The target was a DUF1801 domain-containing protein.

Target sequence: MPYPKRDNPDDYFDRLEPHQRPHLDQLRAISNEYVDRVSEELRWNQPAYIADGTQWMLQAFKNHCSLRFTPAFFESWQQTVANAGYEHGAGFLKIRYDQEVPADLCRQLIDAKLSDAKLSE

Starting minibinder sequence: SRAEIRRRNREALRRADEKFTRFMARLEERAAREGASDEEEERLWDALFARAERQRAEIKRYYAALLQ

Predicted complex (target, then binder):
Amino acid sequence: MPYPKRDNPDDYFDRLEPHQRPHLDQLRAISNEYVDRVSEELRWNQPAYIADGTQWMLQAFKNHCSLRFTPAFFESWQQTVANAGYEHGAGFLKIRYDQEVPADLCRQLIDAKLSDAKLSE
Amino acid sequence: SRAEIRRRNREALRRADEKFTRFMARLEERAAREGASDEEEERLWDALFARAERQRAEIKRYYAALLQ
């Protein structure tokens, strides 16, 4: 089996490799500041933060972790992320395990994402 | 009835999520077996996340029209 199926979010974080754990635990803690507006679930075998649809996901790769949004939302944040010294993709903030988690930037991104959802209500 | 439309909407969203879950599982198996780079997996996730959210939006739009 190439990937173990994870049963729930706790199982995902319990299976992290030691070098990934500090970063992913911190991203989870930041994400859990918002449990009054989102629920933490597994989507596609990854931790996802759900309101009306997936608002963001956490991902652990071999050499980095990611805070993932859609490209449409994240496009306007790409320059801000780069100016803060972090790489990015079309829809995600990329954090190498040798970098600090940019906690304030992560909160800014999540706040902005949830403000868009709040306006649609 | 409006209740039936809402029930069918929830069911359609659930089926779409199950389809993408199975699709993602197959791709993750292949990536692990073939030793895909982090960059390859990231590009795959960008495309699939966007596609899944577009399909979710289309389903919601369809059923919202039925409630009008």

All structures and effects described here were computed, and none was confirmed by experiment.

The first variant put tyrosine in place of the binder's Asp46 and asparagine in place of Glu53, both on helix 2, and left predicted binding essentially unchanged. Asp46 had formed a salt bridge with target Arg68 and rested against target Phe92. Tyrosine touched both and hydrogen-bonded to the arginine, perhaps a fair exchange, while position 53 only grazed the target. The starting design remained the template, the best design so far and the basis for further swaps.

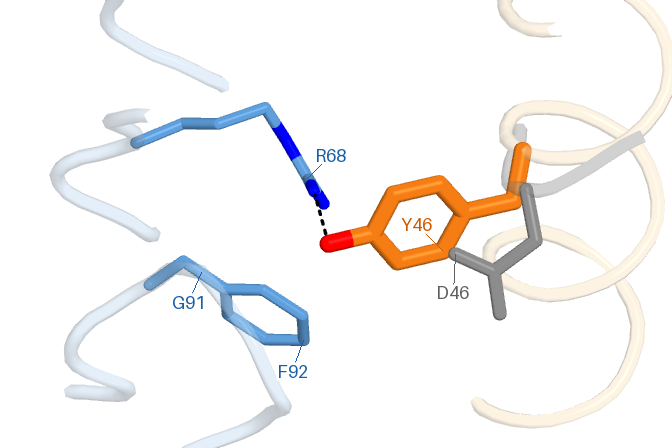
Tyrosine in place of Asp46 near target Arg68 and Phe92, with the old binder overlaid on the new pose (old side chain gray, new orange, target residues blue). Only one of the repeated predictions is pictured each time, with dashes for its possible hydrogen bonds; the discussion ignores those that don't recur across predictions.

Methionine in place of Glu42, with tryptophan in place of Asp46, brought a large predicted loss. Glu42, on helix 2, had hydrogen-bonded to target His64 and lain against target Phe61 and Phe92. The variant could not be placed reliably, so it is only an inference that removing these acids cost useful polar contacts.

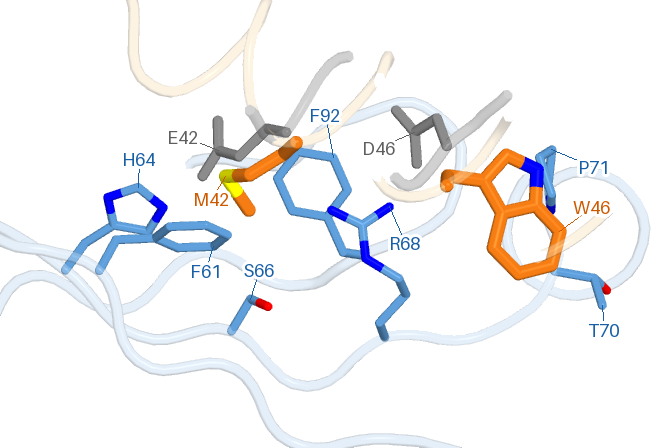
Methionine in place of Glu42 and tryptophan in place of Asp46, near target His64, Arg68 and Phe92.

Aspartate in place of Thr21 and serine in place of Asp46 made no appreciable predicted difference. On helix 1, Asp21 hydrogen-bonded to the backbone of target Trp44, a residue threonine had only brushed. Ser46 hydrogen-bonded to target Arg68 while binder Glu42 took over the salt bridge, which may have compensated. Neither swap was kept.

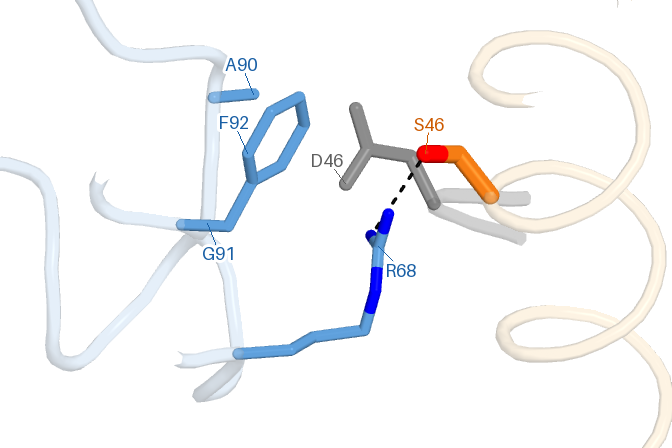
Serine in place of Asp46, near target Arg68 and Phe92.

Leucine in place of Asp38 and phenylalanine in place of Glu41, both on helix 2, were predicted to destabilize the complex severely. Asp38 had hydrogen-bonded to the target's loop backbone at Lys62 and Asn63, and Glu41 to target Tyr3. Neither hydrophobic side chain can make such bonds, a plausible explanation, although no dependable pose emerged.

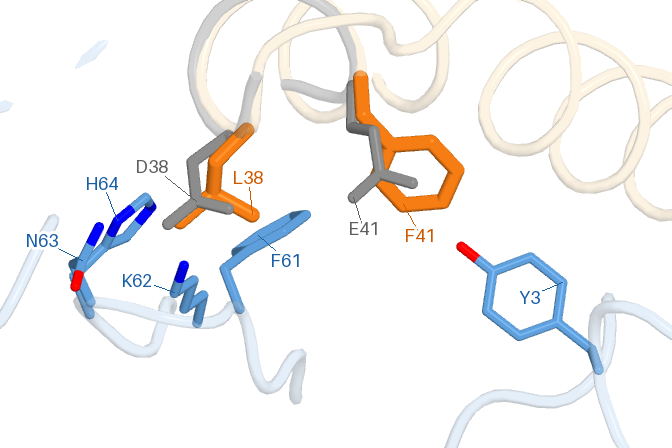
Leucine in place of Asp38 and phenylalanine in place of Glu41, overlaid on the earlier pose near target Tyr3, Phe61 and Lys62.

Lysine in place of Asp38, on its own, was predicted to impair binding. The pose was again uncertain, but this loss belonged to a single swap. A short carboxylate can accept hydrogen bonds from backbone amides, and a long, positive lysine probably could not serve the target loop in that way.

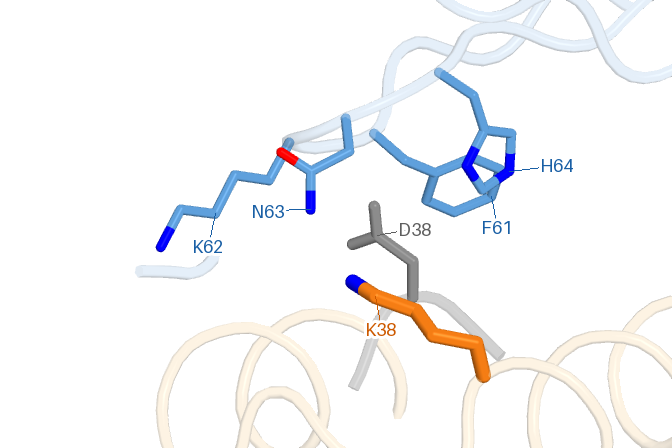
Lysine in place of Asp38, near target Phe61, Lys62, Asn63 and His64.

Glutamate in place of Arg22 and isoleucine in place of Phe49 produced a large predicted gain. On helix 2, Phe49 had spread across target Trp44, Thr54, Met57 and Arg68 through Thr70, whereas isoleucine kept to Trp44 and Arg68. On helix 1, Arg22 had lacked a stable partner, and glutamate skimmed target Tyr3 and Lys5. Binder Thr21 also gained a hydrogen bond to the backbone of target Trp44. A smaller hydrophobe may have let the helices settle, or an acid may have better suited Lys5. Both swaps entered the template.

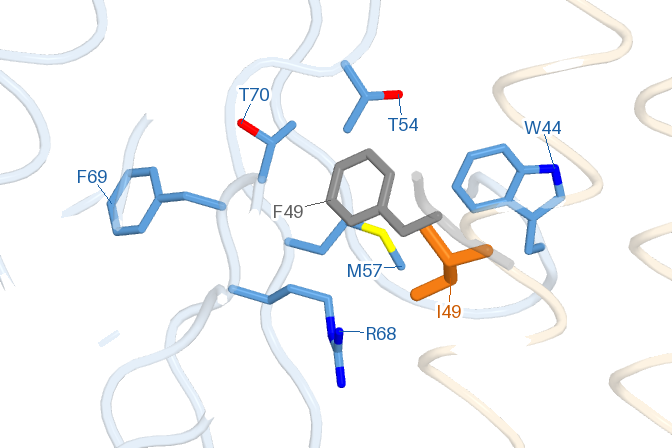
Isoleucine in place of Phe49, near target Trp44, Met57 and Arg68.

Arginine in place of Glu22, together with arginine in place of Glu42, was predicted to impair binding greatly. Position 22 lost its light touch on the target. Arg42 still met target Phe92 but gave up glutamate's hydrogen bond to target His64 and salt bridge with target Lys94. Both acids had been near target lysines, so either charge reversal could have hurt.

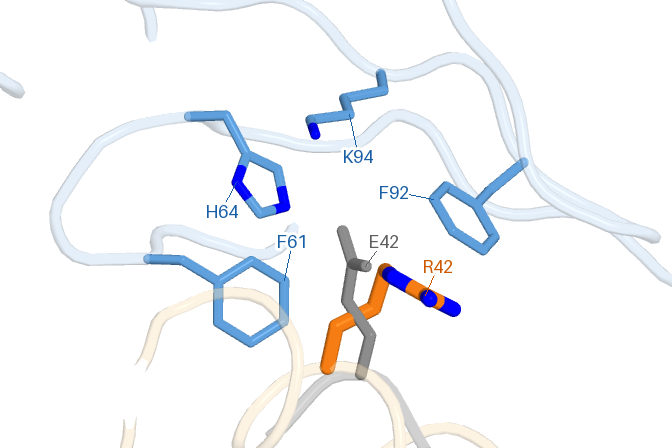
Arginine in place of Glu42, near target His64, Phe92 and Lys94.

With tyrosine in place of Met24 and glutamine in place of Arg56, the result was a predicted loss. Met24, on helix 1, had leaned on target Trp44, and tyrosine added a hydrogen bond to that residue's backbone. Gln56, on helix 2, removed a positive charge near target Arg43 but found no partner. Though both changes looked helpful locally, the binder shifted and its Thr21 lost the bond to Trp44, possibly outweighing them.

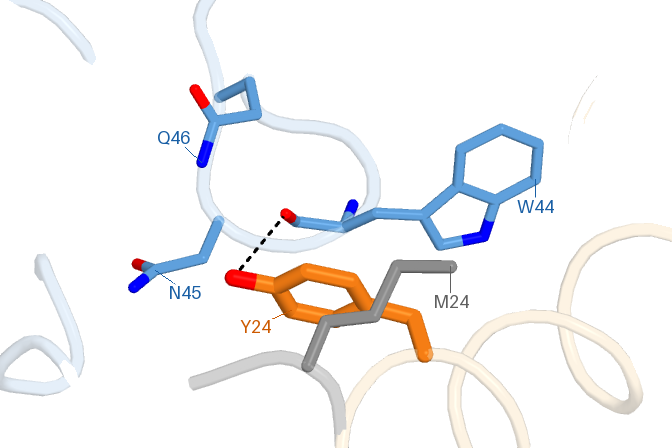
Tyrosine in place of Met24, near target Trp44, Asn45 and Gln46.

Lysine in place of Asp17, on helix 1, was predicted to destabilize the complex. Aspartate had formed a salt bridge with target Arg43, while lysine made no lasting contact. The pose moved, and binder Thr21 lost contacts with target Lys5, Trp44 and Asn45. The acid probably helped hold this helix in position.

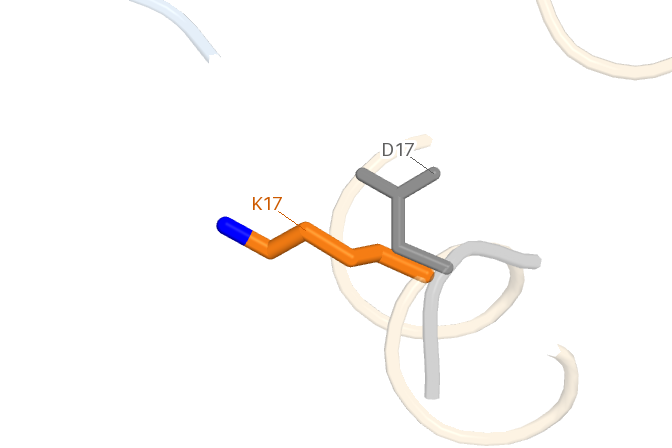
Lysine in place of Asp17, with the old binder overlaid on the new pose and no target residue near enough to draw.

Phenylalanine in place of Glu41 and glutamine in place of Glu42 led to a large predicted loss. Position 41 stayed against target Phe61. Gln42 preserved the hydrogen bond to target His64 and added one to target Arg68 but, being neutral, lost the salt bridge with target Lys94. Binder Asp17 also lost its bridge to target Arg43. Charge at position 42 may therefore matter, though the phenylalanine could share the blame.

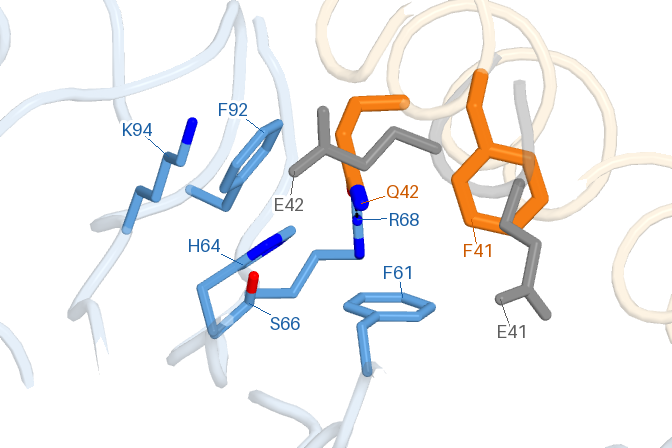
Glutamine in place of Glu42 and phenylalanine in place of Glu41, near target Phe61, His64, Arg68 and Lys94.

Valine in place of Ala16, on helix 1, and phenylalanine in place of Ala36, in the binder's loop, were predicted to improve binding. Neither position consistently touched the target before or after, so direct contacts did not explain the result. Elsewhere, binder Asp17 gained a hydrogen bond to target Trp44, and binder Glu28 met target Tyr3. The template took on both swaps.

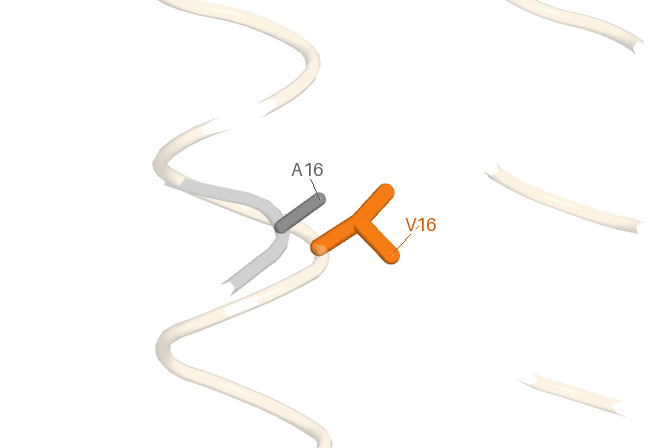
Valine in place of Ala16, with no target residue close enough to show.

Tyrosine in place of Glu28 and arginine in place of Ile49 were predicted to destabilize the complex substantially. On helix 1, Tyr28 kept glutamate's contacts with target Tyr3 and Gln46 but lost its salt bridge with target Arg6 and hydrogen bond to target Asn45. Arg49 retained isoleucine's neighbors while bringing positive charge beside target Arg68. Lost attraction, added repulsion or both could have been responsible.

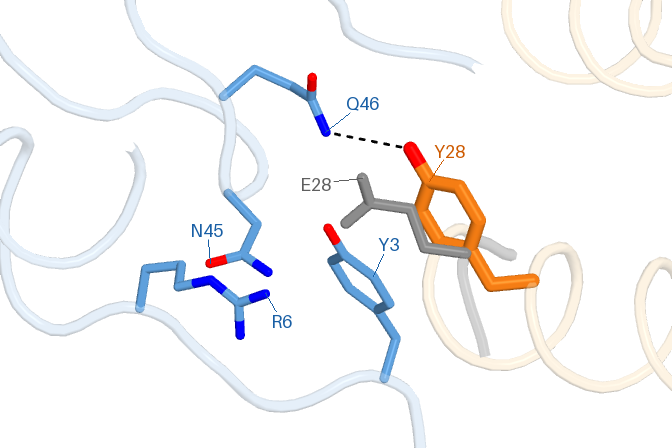
Tyrosine in place of Glu28, near target Tyr3, Arg6, Asn45 and Gln46.

Serine in place of Ala25 and asparagine in place of Asp38 gave a large predicted loss. Position 25, on helix 1, scarcely reached the target in either form. Asp38 had hydrogen-bonded along the target backbone from Lys62 to His64, yet the similarly sized asparagine held no stable contact. This suggested that the loop favors a carboxylate, consistent with the lysine result there, although serine's share was unknown.

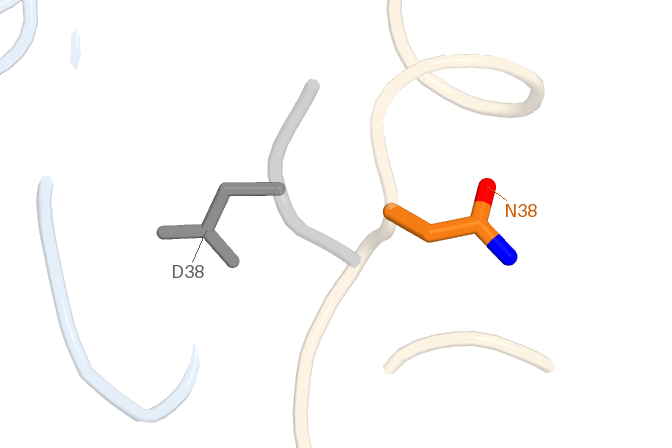
Asparagine in place of Asp38, with the old binder overlaid on the new pose and no target residue within drawing range.

Serine in place of Trp45, on helix 2, was predicted to stabilize the complex. Tryptophan had pressed against target Gln46 and Phe61, whereas serine hydrogen-bonded to target Gln59. Binder Glu22 also gained a hydrogen bond to target Tyr3. Removing the bulky ring may have let the binder seat more comfortably, and Ser45 joined the template.

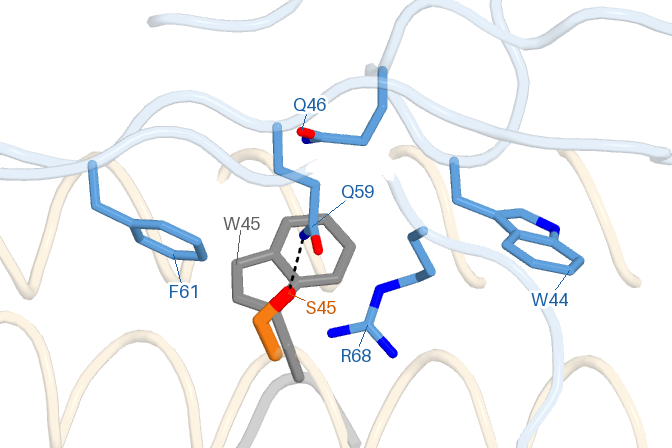
Serine in place of Trp45, near target Gln46, Gln59 and Phe61.

Histidine in place of Ser45 and aspartate in place of Arg56 yielded a predicted loss. Histidine kept the bond to target Gln59 and reached target Phe61. Asp56 turned a like-charge pairing with target Arg43 into a salt bridge, but gave up contact with target Trp44. That lost packing, or the hydrogen bonds lost by binder Asp17 and Glu42, may have outweighed the bridge.

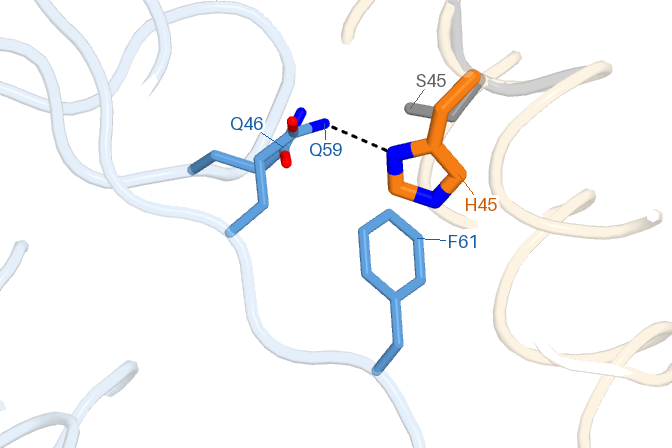
Histidine in place of Ser45, near target Gln46, Gln59 and Phe61.

Methionine in place of Ser45 left predicted binding about level. It traded the hydrogen bond to target Gln59 for contact with target Phe61. That bond thus seemed dispensable, and serine's advantage over tryptophan more likely came from shedding a large, rigid ring. The template kept serine.

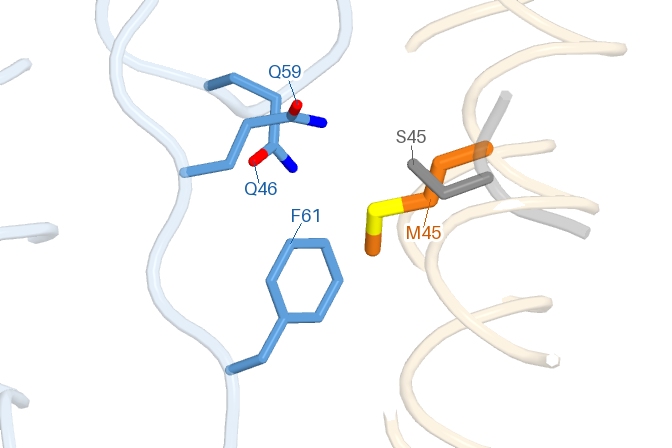
Methionine in place of Ser45, near target Gln46, Gln59 and Phe61.

The best design overall carried Val16, Glu22, Phe36, Ser45 and Ile49, a large predicted gain over the start.

Its sequence: SRAEIRRRNREALRRVDEKFTEFMARLEERAAREGFSDEEEERLSDALIARAERQRAEIKRYYAALLQ

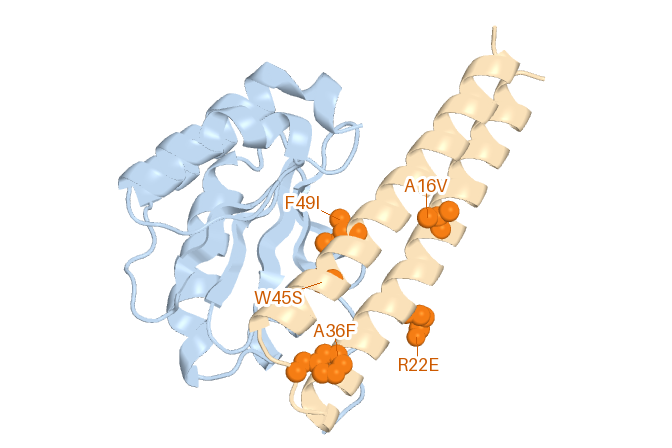
The whole final complex, with the target pale blue, the binder pale orange and the side chains that differ from the start as orange spheres.

The predictions favor a binder that offers this target well-placed acids. The clearest cases are Asp38, against the target backbone from Lys62 to His64, and Asp17, paired with target Arg43. Paired swaps also support Glu22, Glu28 and Glu42, opposite target Lys5, Arg6 and Lys94 respectively. Position 46 appears more forgiving, as variants with aspartate, serine or tyrosine facing target Arg68 fared alike.

Around target Trp44, the favored binder supplies the hydrophobic Phe20, Met24, Ile49 and Ala52, with Thr21 bonding to the target backbone. At position 45, the predictions prefer a small or flexible side chain to tryptophan. They argue against neutralizing or reversing the key acids and, less certainly, against placing positive charge beside target Arg68.